# Nanobody variants against a Sphingomonas SnoaL-like domain-containing protein

Target sequence: MKFERTKARPVGADDERAIIAVLLRYATGIDSRDWPLFRTCFSDDFEADYGSFGKWRGPREITDYMRQAHAHLGPTLHRLTNFTVEDDSTHVRARSYVDALLMPLATGGPIHRGIGWYDDQMVRTSEGWKIARRQFTPVRLA

Starting nanobody (both chains numbered sequentially): EVQLVESGGGVVQPGGSLRLSCVASRITISGRFMAWYRQTPGNQRDWLATIGNPLFLFYADSVKGRFTVSRDNAKNTVYLQMNSLRPEDTALYYCRDENDSYWGQGTLVTVSS

All structures and binding effects described here were computed, not measured.

## L55V and R96S

Together, L55V in CDR2 and R96S in CDR3 greatly underperformed the starting design in silico. In the parent, binder Leu55 lay against target Phe53, Tyr65 and Met66, with a backbone hydrogen bond to Tyr65, while binder Arg96 hydrogen-bonded to the target's Thr107 backbone. The variant could not be placed reliably, leaving each mutation's share unknown, and was dropped.

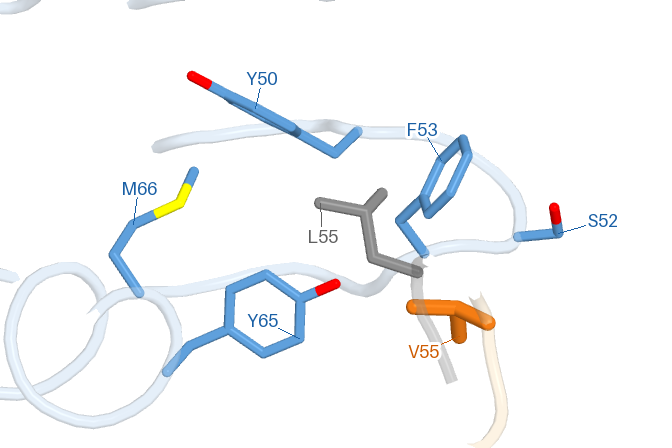
L55V near target Phe53, Tyr65 and Met66, with the old side chain gray, the new one orange and target residues blue. These views use one predicted model apiece and draw its polar contacts as dashes; the text goes by what most predictions agree on, which may be fewer bonds.

## G52N

G52N in CDR2 was strongly disfavored by the calculation and set aside. Binder Gly52 had no stable contact with the target, yet asparagine left the binding mode uncertain. Lost side-chain contacts cannot explain this; the loop may need glycine's small size or backbone freedom.

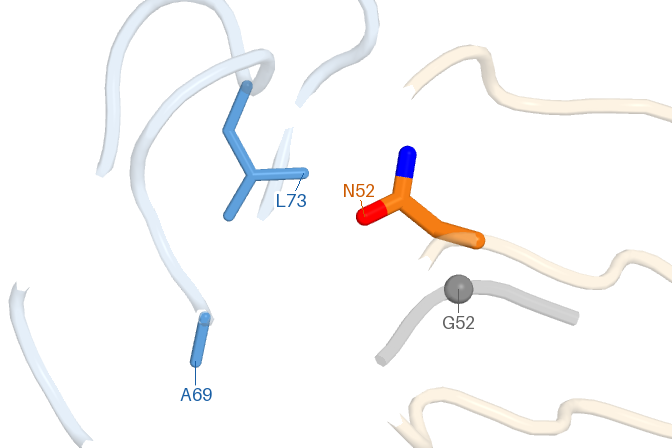
G52N with target Ala69 and Leu73.

## L55D and Y59L

The CDR2 pair L55D and Y59L was predicted to bind far more weakly, so the parent stayed. Binder Tyr59 had only grazed target Leu141 and Ala142, whereas Leu55 occupied a hydrophobic patch where a carboxylate would plausibly be costly. With two mutations and no dependable pose, that explanation remained tentative.

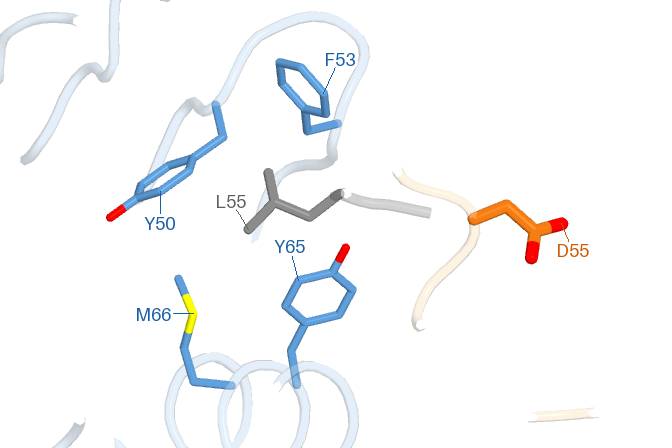
L55D, with the variant overlaid on the parent's pose, beside target Phe53, Tyr65 and Met66.

## N53D and S101Y

With N53D in CDR2 and S101Y in CDR3, predicted affinity was much lower, and neither was kept. Binder Asn53 had rested against target Ala69, and Ser101 had brushed target Ala106 and Thr107. Either the added charge or the added bulk could have interfered, but the modelled complex was too uncertain to tell.

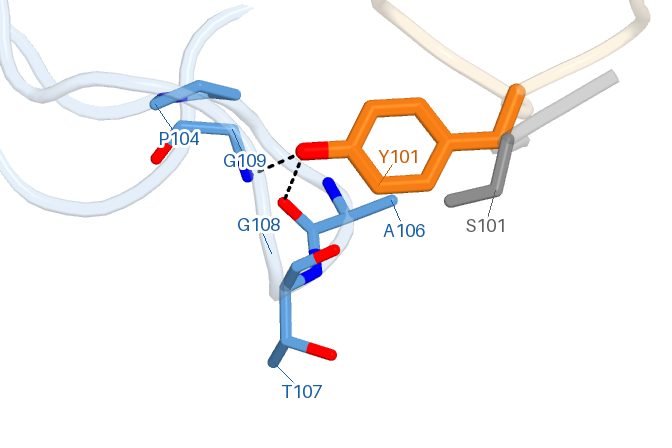
S101Y beside the target loop from Pro104 to Gly109.

## F33W

F33W in CDR1 strengthened the modelled interaction and became the new parent. Binder Phe33 had contacted target His72 and Leu73; tryptophan kept Leu73 and reached His112 instead of His72. The larger ring probably bridged the target's loop and strand better. The gain came although binder Asn53 lost its packing against target Ala69, and Leu55 its packing against target Tyr65 and Met66.

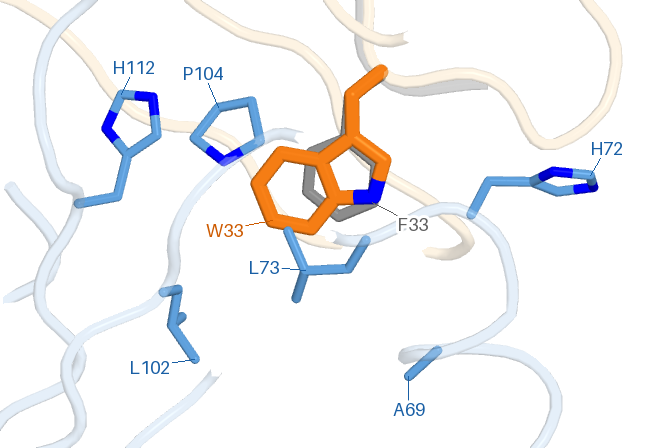
F33W among target His72, Leu73, Leu102 and His112.

## N53K and R96H

The variant carrying N53K and R96H fell far below the parent in silico and was discarded. Binder Asn53 had by now been hydrogen-bonding to the backbone of target Gln68, and Arg96 to that of Thr107. Lysine is longer than asparagine and histidine shorter than arginine, so both bonds may have suffered, but no trustworthy pose emerged to show it.

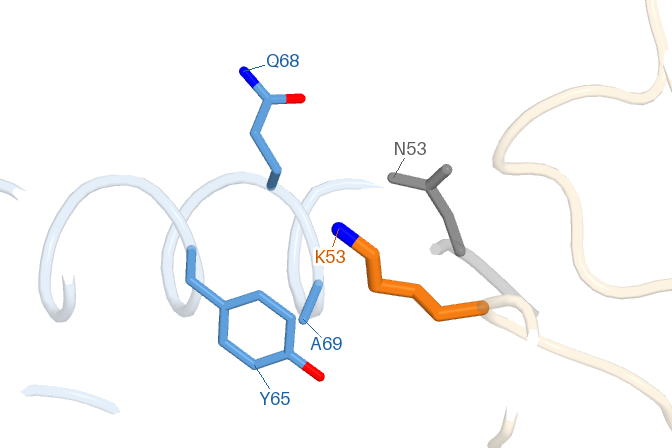
N53K near target Tyr65, Gln68 and Ala69.

## F56L and N99S

F56L in CDR2 with N99S in CDR3 was favored by the calculation, and both were carried forward. Binder Phe56 had only skimmed target Tyr65 and Ala69 in this parent, whereas leucine nestled against target Phe53 and Leu141. Binder Ser99 traded asparagine's packing against target His72 and Leu105 for a hydrogen bond to the His72 backbone, and Ser101 settled against target Ala106. Either smaller side chain may have fitted better; their effects were not separated.

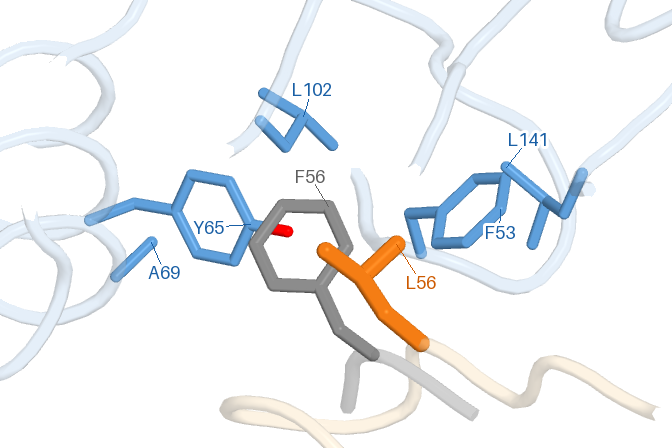
F56L with target Phe53, Tyr65, Ala69, Leu102 and Leu141.

## S101G

S101G left predicted affinity essentially unchanged and was not adopted. Glycine gave up most of binder Ser101's contact with target Ala106, while binder Ser99 gained a backbone-to-backbone hydrogen bond with that residue. The changes may have cancelled, or the serine side chain may have contributed little.

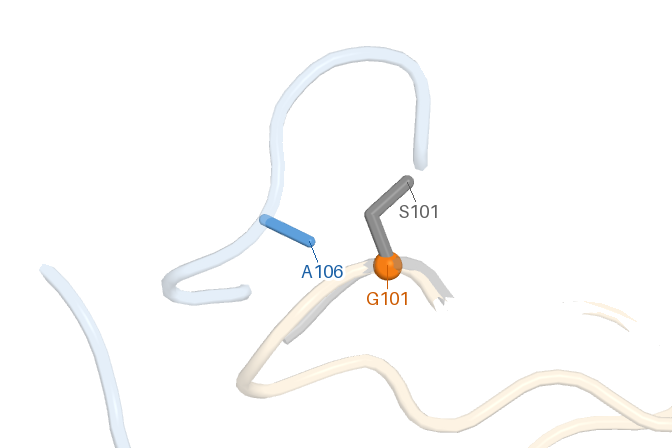
S101G beside target Ala106.

## F58M

The modelled interaction got weaker with F58M in CDR2, so phenylalanine was retained. Binder Met58 touched the same target strand residues as Phe58, namely His112, Leu141 and Ala142, so the contacts alone did not explain the loss. A flat, rigid ring may cover this surface better than a flexible chain.

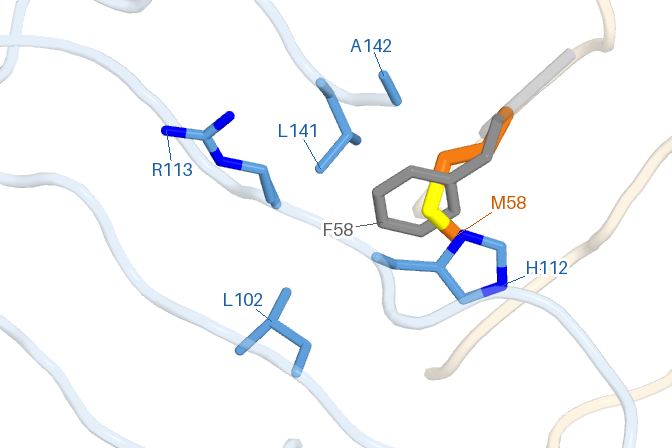
F58M against target Leu102, His112, Leu141 and Ala142.

## G31D and N53S

Combining G31D in CDR1 with N53S made no clear difference in silico, and the parent stood. Binder Asp31 hydrogen-bonded to and leaned against target His72, which glycine had hardly reached. Binder Ser53, however, lost asparagine's bond to the target's Gln68 backbone and most of its contact with Ala69. A gain at one site may have offset a loss at the other.

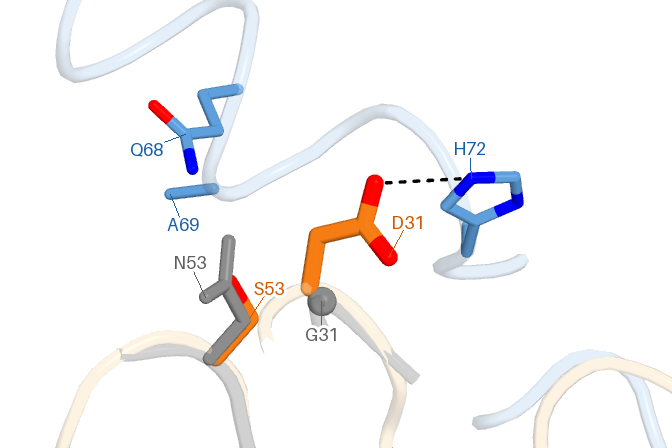
N53S and G31D with target Gln68, Ala69 and His72.

## G31T and R96S

Predicted affinity dropped sharply with G31T and R96S, and the pair was rejected. Binder Thr31 gained a hydrogen bond to target His72, Glu98 gained one to target His112, and Phe58 contacted target Leu102. But binder Ser96 lost arginine's bond to the target's Thr107 backbone, and Ser101 no longer lay against target Ala106. The new contacts apparently could not compensate.

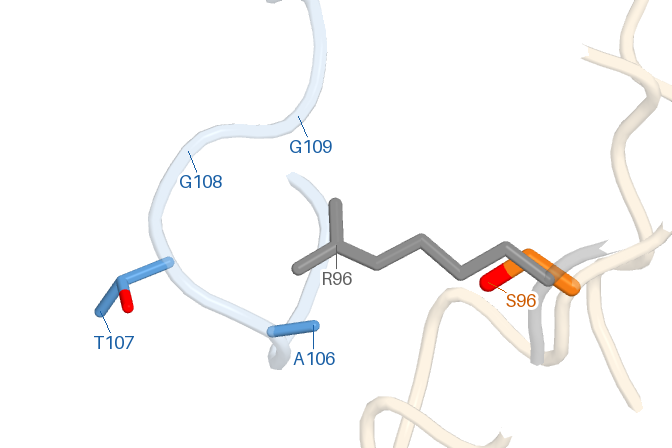
R96S beside target Ala106, Thr107, Gly108 and Gly109.

## R96A

On its own, R96A was predicted to bind much more weakly and was not kept. Binder Ala96 made no lasting target contact: the bond to the Thr107 backbone vanished, as did binder Ser101's packing against target Ala106. This isolated the arginine's importance. Its long side chain probably anchored the target loop by donating a hydrogen bond, consistent with the poor results of the serine and histidine variants.

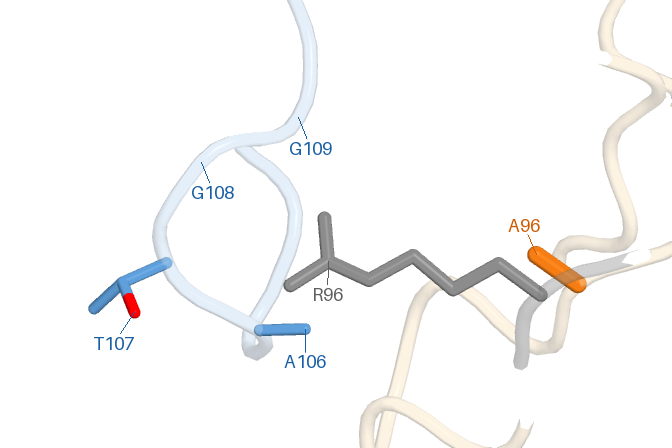
R96A beside the target loop from Ala106 to Gly109.

## P54V and E98D

P54V in CDR2 and E98D in CDR3 together outperformed the parent in silico and replaced it. Binder Pro54 had contacted target Tyr65, while valine also covered Gln68 and Ala69 on the same helix. Binder Asp98 lost glutamate's packing against target Pro104 but kept the backbone hydrogen bonds to Leu105 and Ala106.

Elsewhere, binder Trp33 gained a bond to the target's Ala71 backbone, and binder Asn53 and Leu56 settled against target Gln68 and Ala69, respectively. Binder Trp33 lost packing with target Leu102, and Ser101 with target Ala106. A closer fit along the helix was a plausible cause, though neither mutation was tested alone.

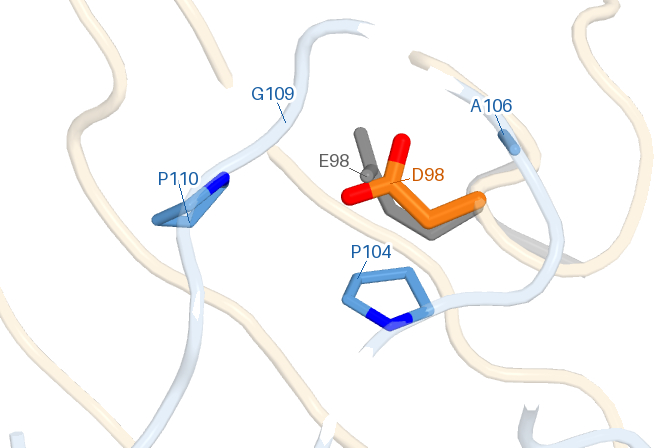
E98D near target Pro104, Ala106, Gly109 and Pro110.

## V54T and D98Y

The calculation heavily disfavored V54T with D98Y, leaving the parent in place. Binder Thr54, more polar than valine, lost steady contact with the target helix. Binder Tyr98 lay against target Leu73, Met103, Pro104, Pro110 and His112 and bonded to the Leu102 and Pro110 backbones, but aspartate's backbone bonds to Leu105 and Ala106 disappeared. So did the bonds from binder Trp33 to target Ala71 and from binder Asn53 to target Gln68. The bulky ring may have gained its contacts by displacing better ones, though threonine could also have been responsible.

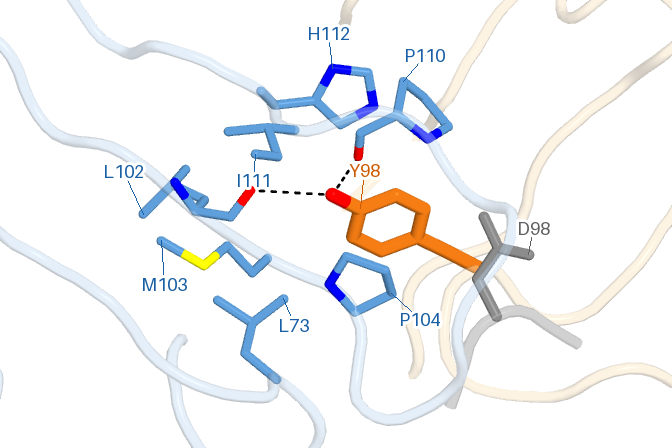
D98Y among target Leu73, Leu102, Pro104, Pro110 and His112.

## G52N

On the current parent, G52N underperformed in silico and was again dropped. Neither residue at binder position 52 held a target contact. However, binder Trp33 exchanged its bond to target Ala71 for packing against Leu102, while binder Asn53 and Leu56 lost their packing against target Gln68 and Ala69. This suggested an indirect effect through the shape of CDR2.

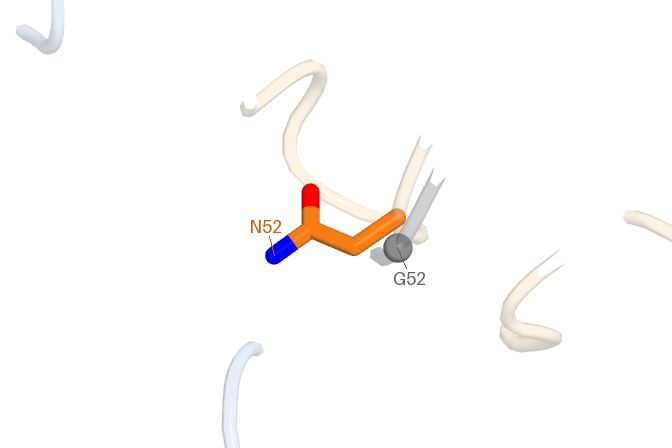
G52N, with no target residue close enough to be drawn.

## R32Y and G52N

R32Y in CDR1 combined with G52N made the modelled interaction far weaker and was not adopted. Binder Tyr32 rested against target His72, which arginine had only brushed, and binder Trp47 and Leu56 picked up target Ala142 and Leu141. Asn52 still made no stable contact, and the losses at target Ala71, Gln68 and Ala69 recurred. The contacts did not explain why the drop exceeded that with G52N alone.

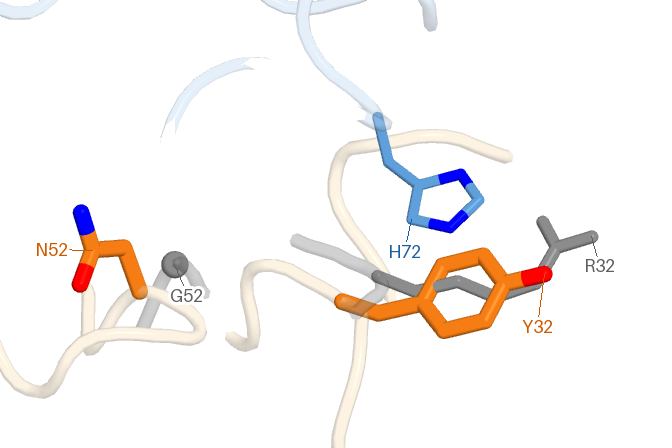
R32Y and G52N with target His72.

## The final design

The best design carried F33W, P54V, F56L, E98D and N99S. It was predicted to bind far more tightly than the starting nanobody, with a confidently modelled interface.

Final sequence: EVQLVESGGGVVQPGGSLRLSCVASRITISGRWMAWYRQTPGNQRDWLATIGNVLLLFYADSVKGRFTVSRDNAKNTVYLQMNSLRPEDTALYYCRDDSDSYWGQGTLVTVSS

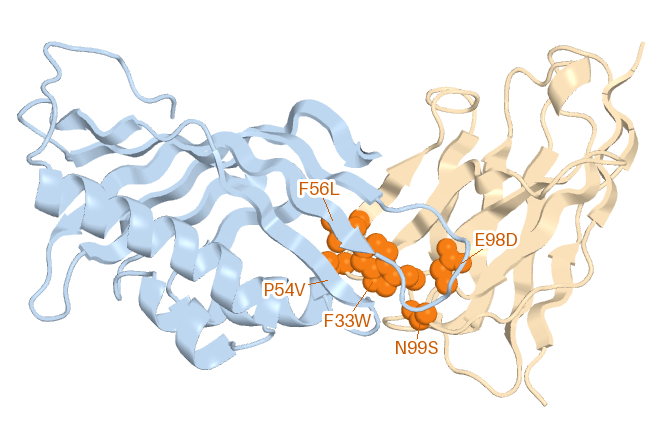
The final complex, with the target pale blue, the binder pale orange and side chains that differ from the start as orange spheres.

## What the target wants from a binder

The predictions favored large aromatics against the target's strands and adjoining loop: binder Trp33 spanning Leu73 and His112, and Phe58 covering Leu102, His112, Leu141 and Ala142. Binder Trp47 and Thr50 also met target His112, and Asp61 formed a salt bridge with target Arg140, but these were never varied.

Around the target helix and target Phe53, the favored design placed modest hydrophobic side chains, Val54 and Leu56, with Gly52 retained and Asn53 bonding to the target's Gln68 backbone. At the target loops, the calculations favored backbone hydrogen bonds: from binder Arg96 to Thr107, Asp98 to Leu105 and Ala106, and Ser99 to His72. The residues at 54, 56, 98 and 99 arrived in pairs, so their individual value remained uncertain.

The predictions argued against shortening binder Arg96, putting asparagine at 52 or swapping the ring at 58 for methionine. Less certainly, they disfavored charge at 53 or 55, a polar residue at 54, and tyrosine at 98 or 101. Extra contacts with target His72 from binder positions 31 and 32 brought no predicted gain in the combinations tried.